The target is the ferric uptake regulation protein of Alphaproteobacteria, a member of a family of metal-sensing transcriptional regulators. The site spans a helical surface and the neighboring strands, and the binder is a 67-residue miniprotein. All structures and binding effects described here are computed rather than measured, and may be mistaken.

Target sequence: MDQAAGRLAEQGGRMTPVRRRTLEILLESHRAMGAYEVLDRLAAEGFGHQPPVAYRALEFLVDHGLAHRLQRLNAFAACLHPGHDHAPAFLICRTCGTLAELPAAPVRSALADLAAETGFAVERVTIEALGLCPACAEARTGAGA

Starting binder sequence: SRRIRRFGRRVMRRVRSGELSQDQAVFVTWDRREEFLRDPNVDLSPDEIENAFFSILDEVSEWFRSQ

The binder's second helix lies against the target's Tyr36, Tyr55, Glu59 and the stretch from Arg69 to Phe76. Its third helix meets the target's Tyr36, Pro51, Pro52, Tyr55 and Arg56. Mutations are always in the binder, and each trial is compared with the current lead, initially the starting design.

The first trial makes Arg33Lys in the second helix, and the variant is predicted to bind more strongly than the starting design. Arginine packs and hydrogen bonds with the target's Tyr55 and forms a salt bridge with Glu59. Lysine keeps only the salt bridge in this model, so the contacts do not explain the gain. The variant becomes the current lead.

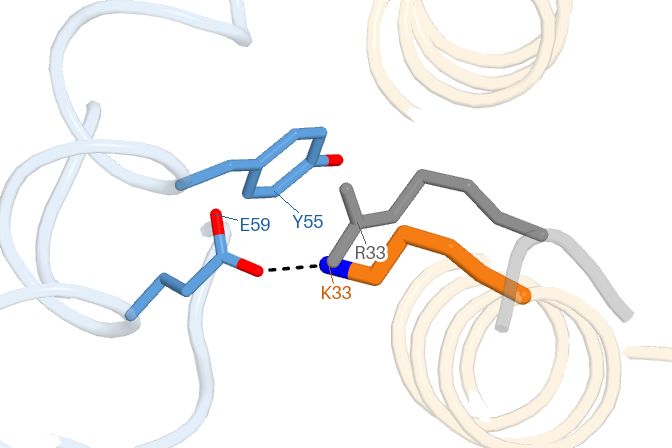
Arg33Lys beside the target's Tyr55 and Glu59, with the old side chain in gray, the new one in orange and target residues in blue. Only one of the repeated predictions is pictured each time, with dashes for its possible hydrogen bonds; a bond that most other predictions lack is treated as absent in the text.

With Phe27Asn and Trp30Leu, both in the second helix, the modelled complex seems far more loosely bound. Phe27 lies against the target's Arg69, Leu70, Gln71, Asn74, Ala75 and Phe76, and Trp30 against Glu59, Arg69 and Phe76. Without these rings the binder cannot be placed reliably, although the trial does not separate the two losses. Both are discarded.

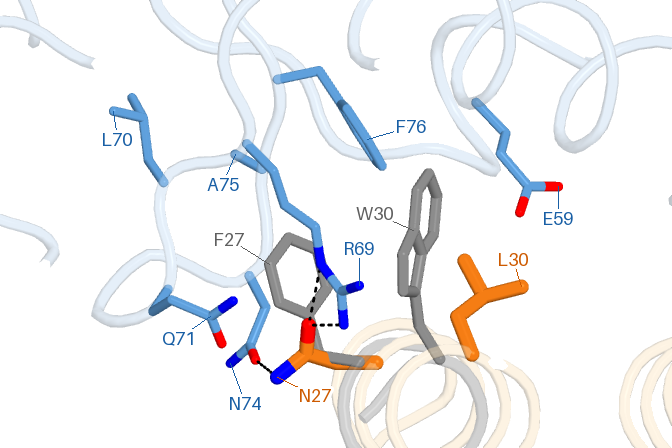
Phe27Asn and Trp30Leu with the target's Glu59, Arg69 and Phe76 and nearby residues.

Ser61His, in the third helix, has a roughly neutral predicted effect on binding. Serine touches the target's Tyr36 and Pro51, whereas histidine touches only Pro51. The larger side chain seems to be accommodated without benefit, and serine stays.

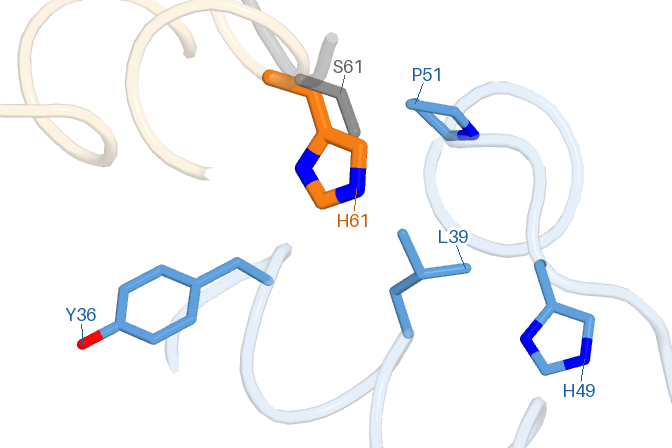
Ser61His among the target's Tyr36, Leu39, His49 and Pro51.

Asp58Val, on the same helix, is predicted to make the binder superior to the current lead. Aspartate only grazes the target's Gln50 and Pro51, while valine rests on Pro51. A nonpolar side chain plausibly suits the proline ring better than a carboxylate does. Val58 is carried forward.

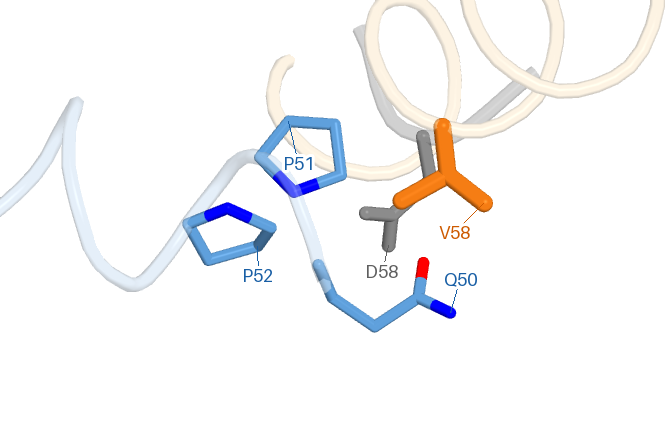
Asp58Val near the target's Gln50, Pro51 and Pro52.

The next trial assesses Phe27Ala, and the variant is expected to bind far less strongly. A methyl group replaces the ring that covers the target's patch from Arg69 to Phe76, and no dependable binding geometry emerges. The ring appears to be an anchor, and it is retained.

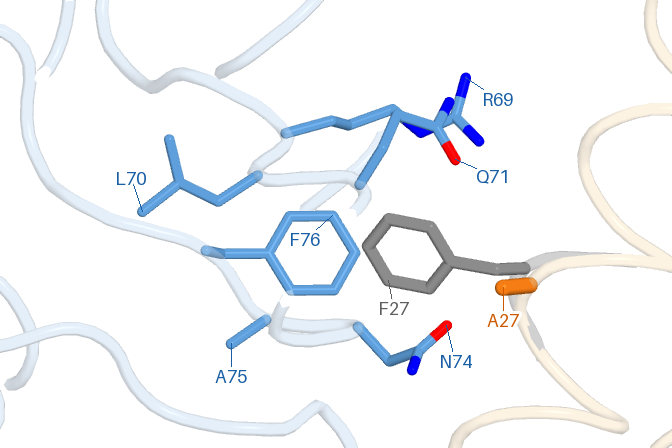
Phe27Ala laid onto the earlier design's pose, with the target's Arg69 to Gln71 and Asn74 to Phe76.

With Glu34Lys in the second helix and Phe54Val in the third, the computed complex seems more tightly bound. Glu34 puts a negative charge near the target's Glu59, whereas lysine forms salt bridges with Glu59 and Asp63. Val54 keeps phenylalanine's packing on the target's Pro52 and Tyr55 but no longer reaches Arg56. Turning repulsion into attraction is an appealing explanation, though this trial cannot divide the credit. Both mutations enter the current lead.

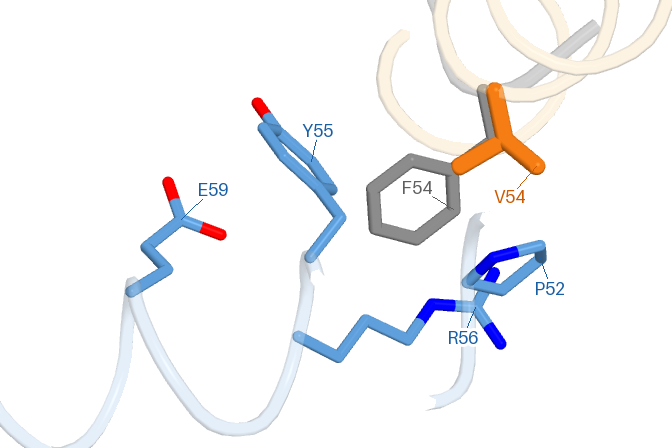
Phe54Val beside the target's Pro52, Tyr55, Arg56 and Glu59.

Gln22Arg, in the second helix, is predicted to be favorable for binding. Both side chains pack on the target's Tyr36, and the binder's Asn51 loses a hydrogen bond to the target's Arg56. Arginine can interact well with an aromatic face, but the contacts alone do not establish that as the cause. Arg22 is adopted.

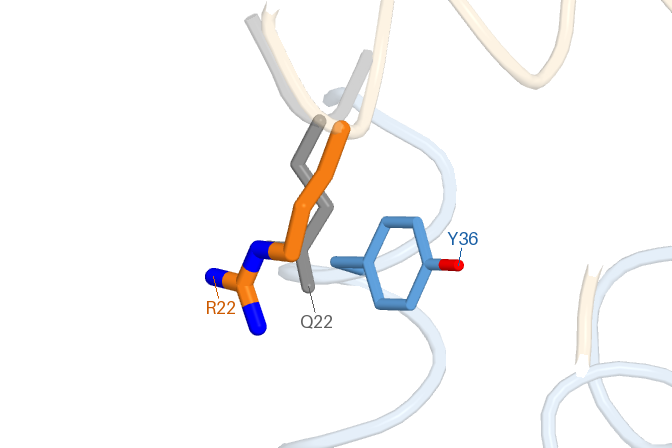
Gln22Arg against the target's Tyr36.

Together, Arg22Asp and Lys33Trp are expected to make the binder far inferior to the current lead. Asp22 still touches the target's Tyr36. Lys33, which in the current lead bonds with the target's Tyr55 as well as Glu59, gives way to a ring that merely rests on Glu59. The binder's Asn51 regains its bond to Arg56, but its Asp23 loses one to the backbone of the target's Ala35. Removal of either positive charge could contribute, and neither mutation is kept.

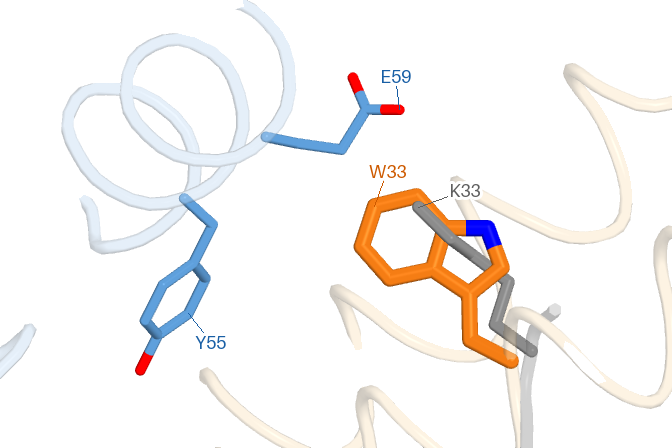
Lys33Trp beside the target's Tyr55 and Glu59.

Arg22Trp gives a variant predicted to bind less strongly. Tryptophan reaches beyond the target's Tyr36 to Ala35 and Pro51. The binder's Leu57 gains contact with Pro51, and its Arg65 bonds to the backbone of the target's His49. However, the binder's Val26 loses Tyr36 and Tyr55, and its Ser61 loses Tyr36. The bulky ring may win its contacts at its neighbors' expense, and arginine stays.

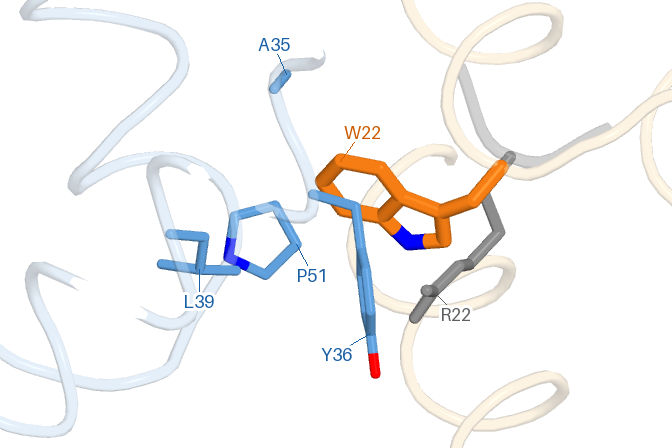
Arg22Trp among the target's Ala35, Tyr36, Leu39 and Pro51.

With Leu57Ala, in the third helix, the modelled complex seems about as tightly bound as before. Alanine still reaches the target's Tyr55, suggesting that leucine's extra bulk adds little. Elsewhere, the binder's Lys34 gains packing on Glu59 and its Asp23 loses the bond to Ala35. The current lead is unchanged.

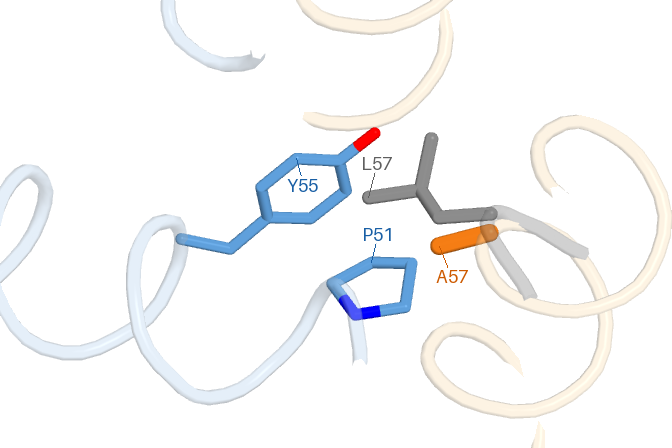
Leu57Ala near the target's Pro51 and Tyr55.

Val54Ile is roughly neutral for predicted binding. Both branched, nonpolar side chains sit on the target's Pro52 and Tyr55, and the added carbon finds no new partner. Valine is retained.

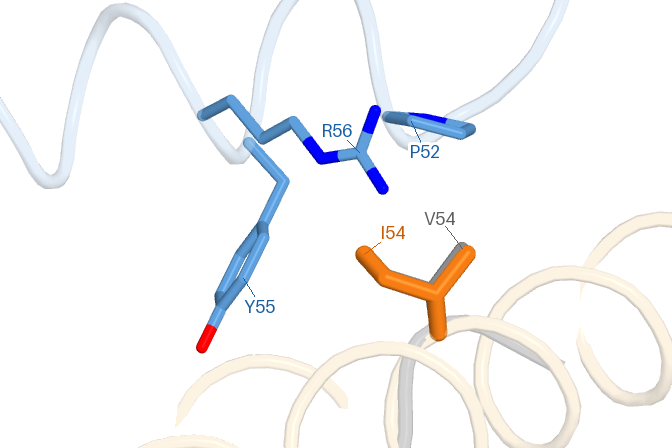
Val54Ile beside the target's Pro52, Tyr55 and Arg56.

Glu50Ile, in the third helix, is predicted to leave the binder far inferior to the current lead. Glutamate forms a salt bridge with the target's Arg56, despite lying near the like-charged Glu59. Isoleucine cannot pair with arginine in this way, and the variant's placement becomes uncertain. The salt bridge seems to outweigh the repulsion, so Glu50 stays.

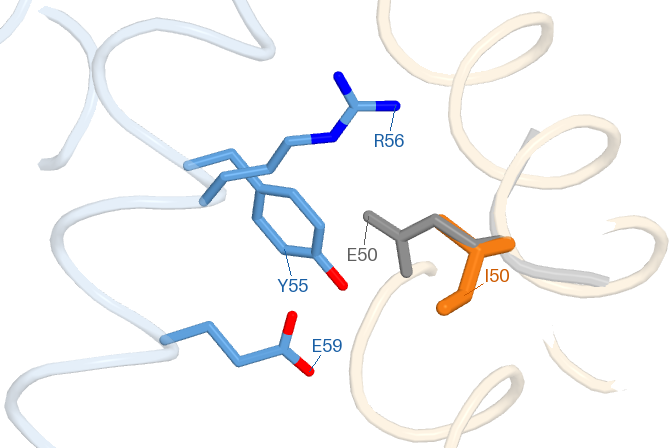
Glu50Ile laid onto the earlier design's pose, with the target's Tyr55, Arg56 and Glu59.

The Phe27Ser variant is computed to bind far less strongly. Residue 27 now hydrogen bonds with the target's Arg69 and Asn74, but its broad packing shrinks to Asn74 alone. Polar bonds, which must compete with water, apparently cannot replace the buried ring. The mutation is dropped.

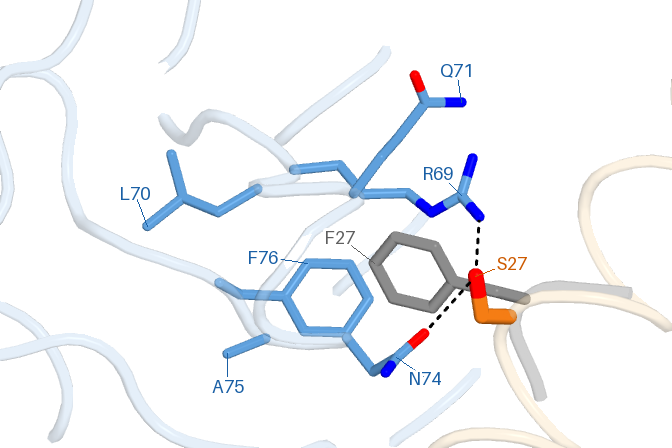
Phe27Ser with the target's Arg69 to Gln71 and Asn74 to Phe76.

With Lys34Met, the predicted complex seems more loosely bound. Methionine is similarly long but uncharged, and it exchanges the salt bridges to the target's Glu59 and Asp63 for no lasting contact. A new hydrogen bond from the binder's Asp31 to the target's Gln71 does not compensate. This supports a role for the positive charge itself, and Lys34 remains.

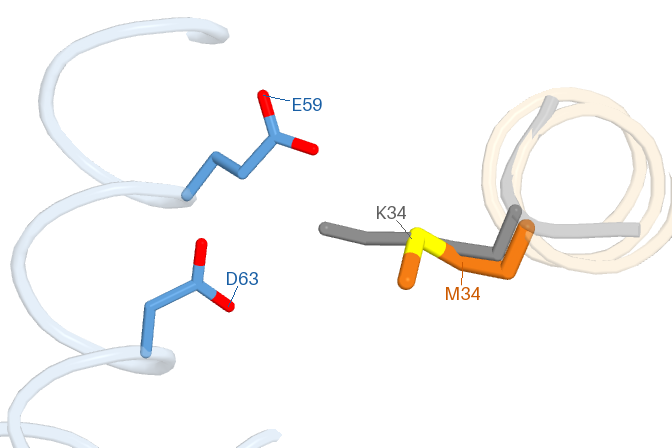
Lys34Met near the target's Glu59 and Asp63.

Phe27Tyr has a strongly unfavorable predicted effect on binding. Tyrosine still touches the target's Arg69, Gln71 and Asn74 but loses Leu70, Ala75 and Phe76, while the binder's Val26 slips off Tyr55. The added hydroxyl may keep the ring from seating fully, so aromatic character alone seems insufficient. Phenylalanine stays.

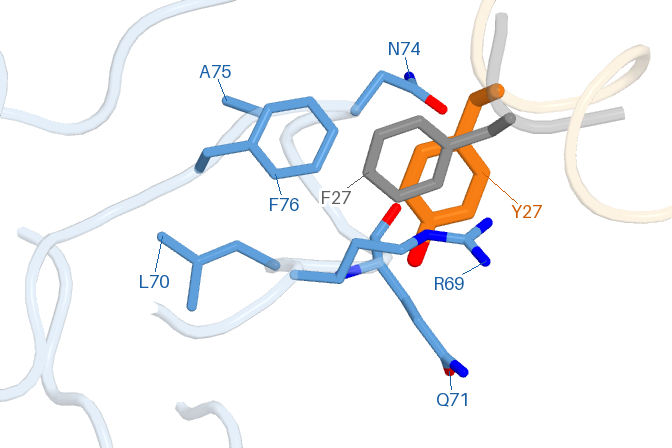
Phe27Tyr with the target's Arg69 to Gln71 and Asn74 to Phe76.

Glu50Ser is expected to make the binder much poorer than the current lead. Serine gives up the salt bridge to the target's Arg56 and holds no persistent contact. Since a small polar residue fares badly just as a nonpolar one does, the position probably needs glutamate's charge and reach. The variant is set aside.

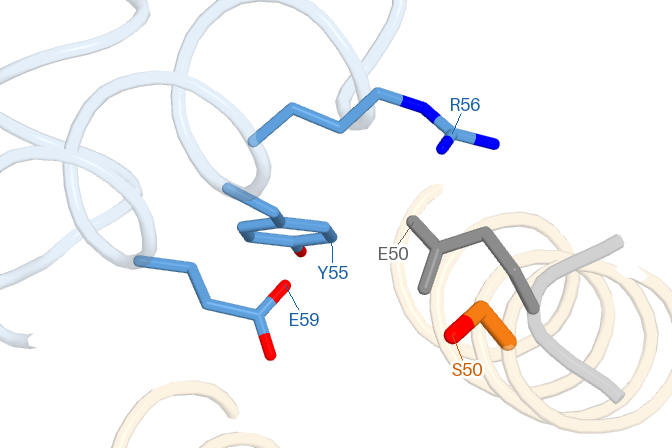
Glu50Ser near the target's Tyr55, Arg56 and Glu59.

The variant combining Asp23Asn and Lys33Tyr, both in the second helix, is predicted to bind far less strongly. Asp23 packs on the target's Gly34 and hydrogen bonds to the backbone of Ala35, while Lys33 engages Tyr55 and Glu59. With both charges removed, the model finds no convincing arrangement, and the effect of Asp23Asn alone is unknown. Neither mutation is kept.

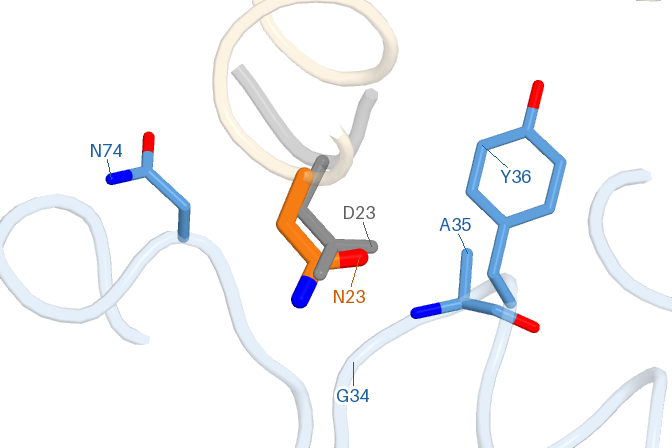
Asp23Asn with the target's Gly34, Ala35, Tyr36 and Asn74.

With Lys33Gly, the modelled complex seems far more loosely bound. Glycine has no side chain to bond with the target's Tyr55 or Glu59, and the binder's Val26 also loses Tyr55. Glycine may weaken the helix too, but every variant lacking a positive charge here fares badly, which points to the salt bridge. Lys33 is retained.

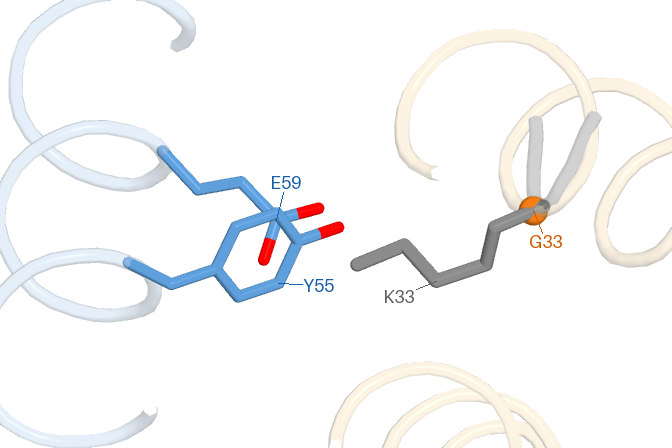
Lys33Gly near the target's Tyr55 and Glu59.

Phe27Asn on its own is strongly unfavorable for predicted binding. Asparagine hydrogen bonds with the target's Arg69, Asn74 and the backbone of Gln71, and the binder's Asn51 regains its bond to Arg56. Yet the ring's wide packing narrows to Asn74. As with serine, added hydrogen bonds seem a poor trade for nonpolar fit, and the mutation is discarded.

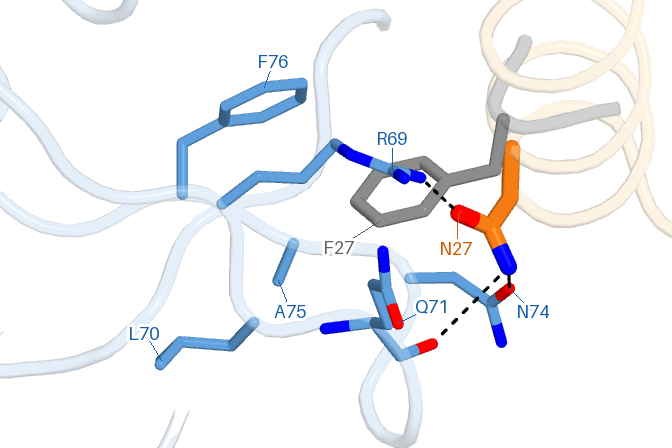
Phe27Asn with the target's Arg69 to Gln71 and Asn74 to Phe76.

The best design is therefore the lead established in the seventh trial, carrying Gln22Arg, Arg33Lys, Glu34Lys, Phe54Val and Asp58Val. It is predicted to bind far better than the starting design, and its interface is modelled with confidence.

Final binder sequence: SRRIRRFGRRVMRRVRSGELSRDQAVFVTWDRKKEFLRDPNVDLSPDEIENAFVSILVEVSEWFRSQ

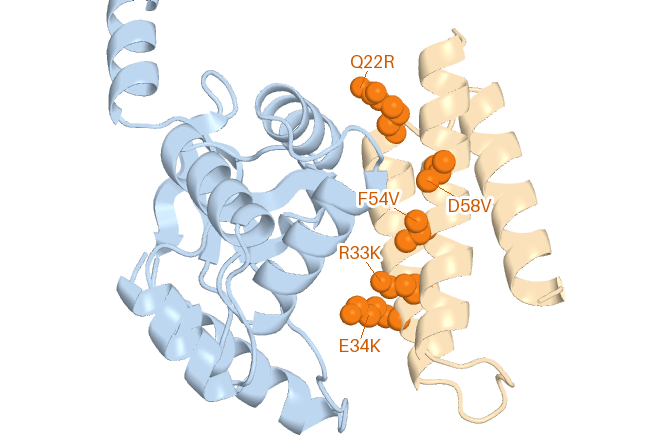
The whole final complex, with the target in pale blue, the binder in pale orange and the side chains that differ from the start as orange spheres.

For this target, the predictions favor a closely fitted nonpolar core flanked by complementary charges. Phenylalanine at binder position 27 covers the target's patch from Arg69 to Phe76, and alanine, serine, asparagine and even tyrosine are best avoided there. The binder's Val26 and Trp30 extend this core, and its Asp23 and Asp31 add bonds to the target's Ala35 backbone and Arg69, although none of these is tested alone.

Around the core, the predictions favor lysines at binder positions 33 and 34, facing the target's acidic Glu59 and Asp63, and glutamate at 50, facing Arg56. Removing any of these charges is expected to weaken binding. Beside the target's Tyr36, arginine at 22 is preferred to glutamine or bulky tryptophan. Near the target's prolines, modest nonpolar side chains suit the models: valine or isoleucine at 54, and valine rather than aspartate at 58. Binder positions 57 and 61 appear more forgiving, each accepting the substitution tried with little predicted change.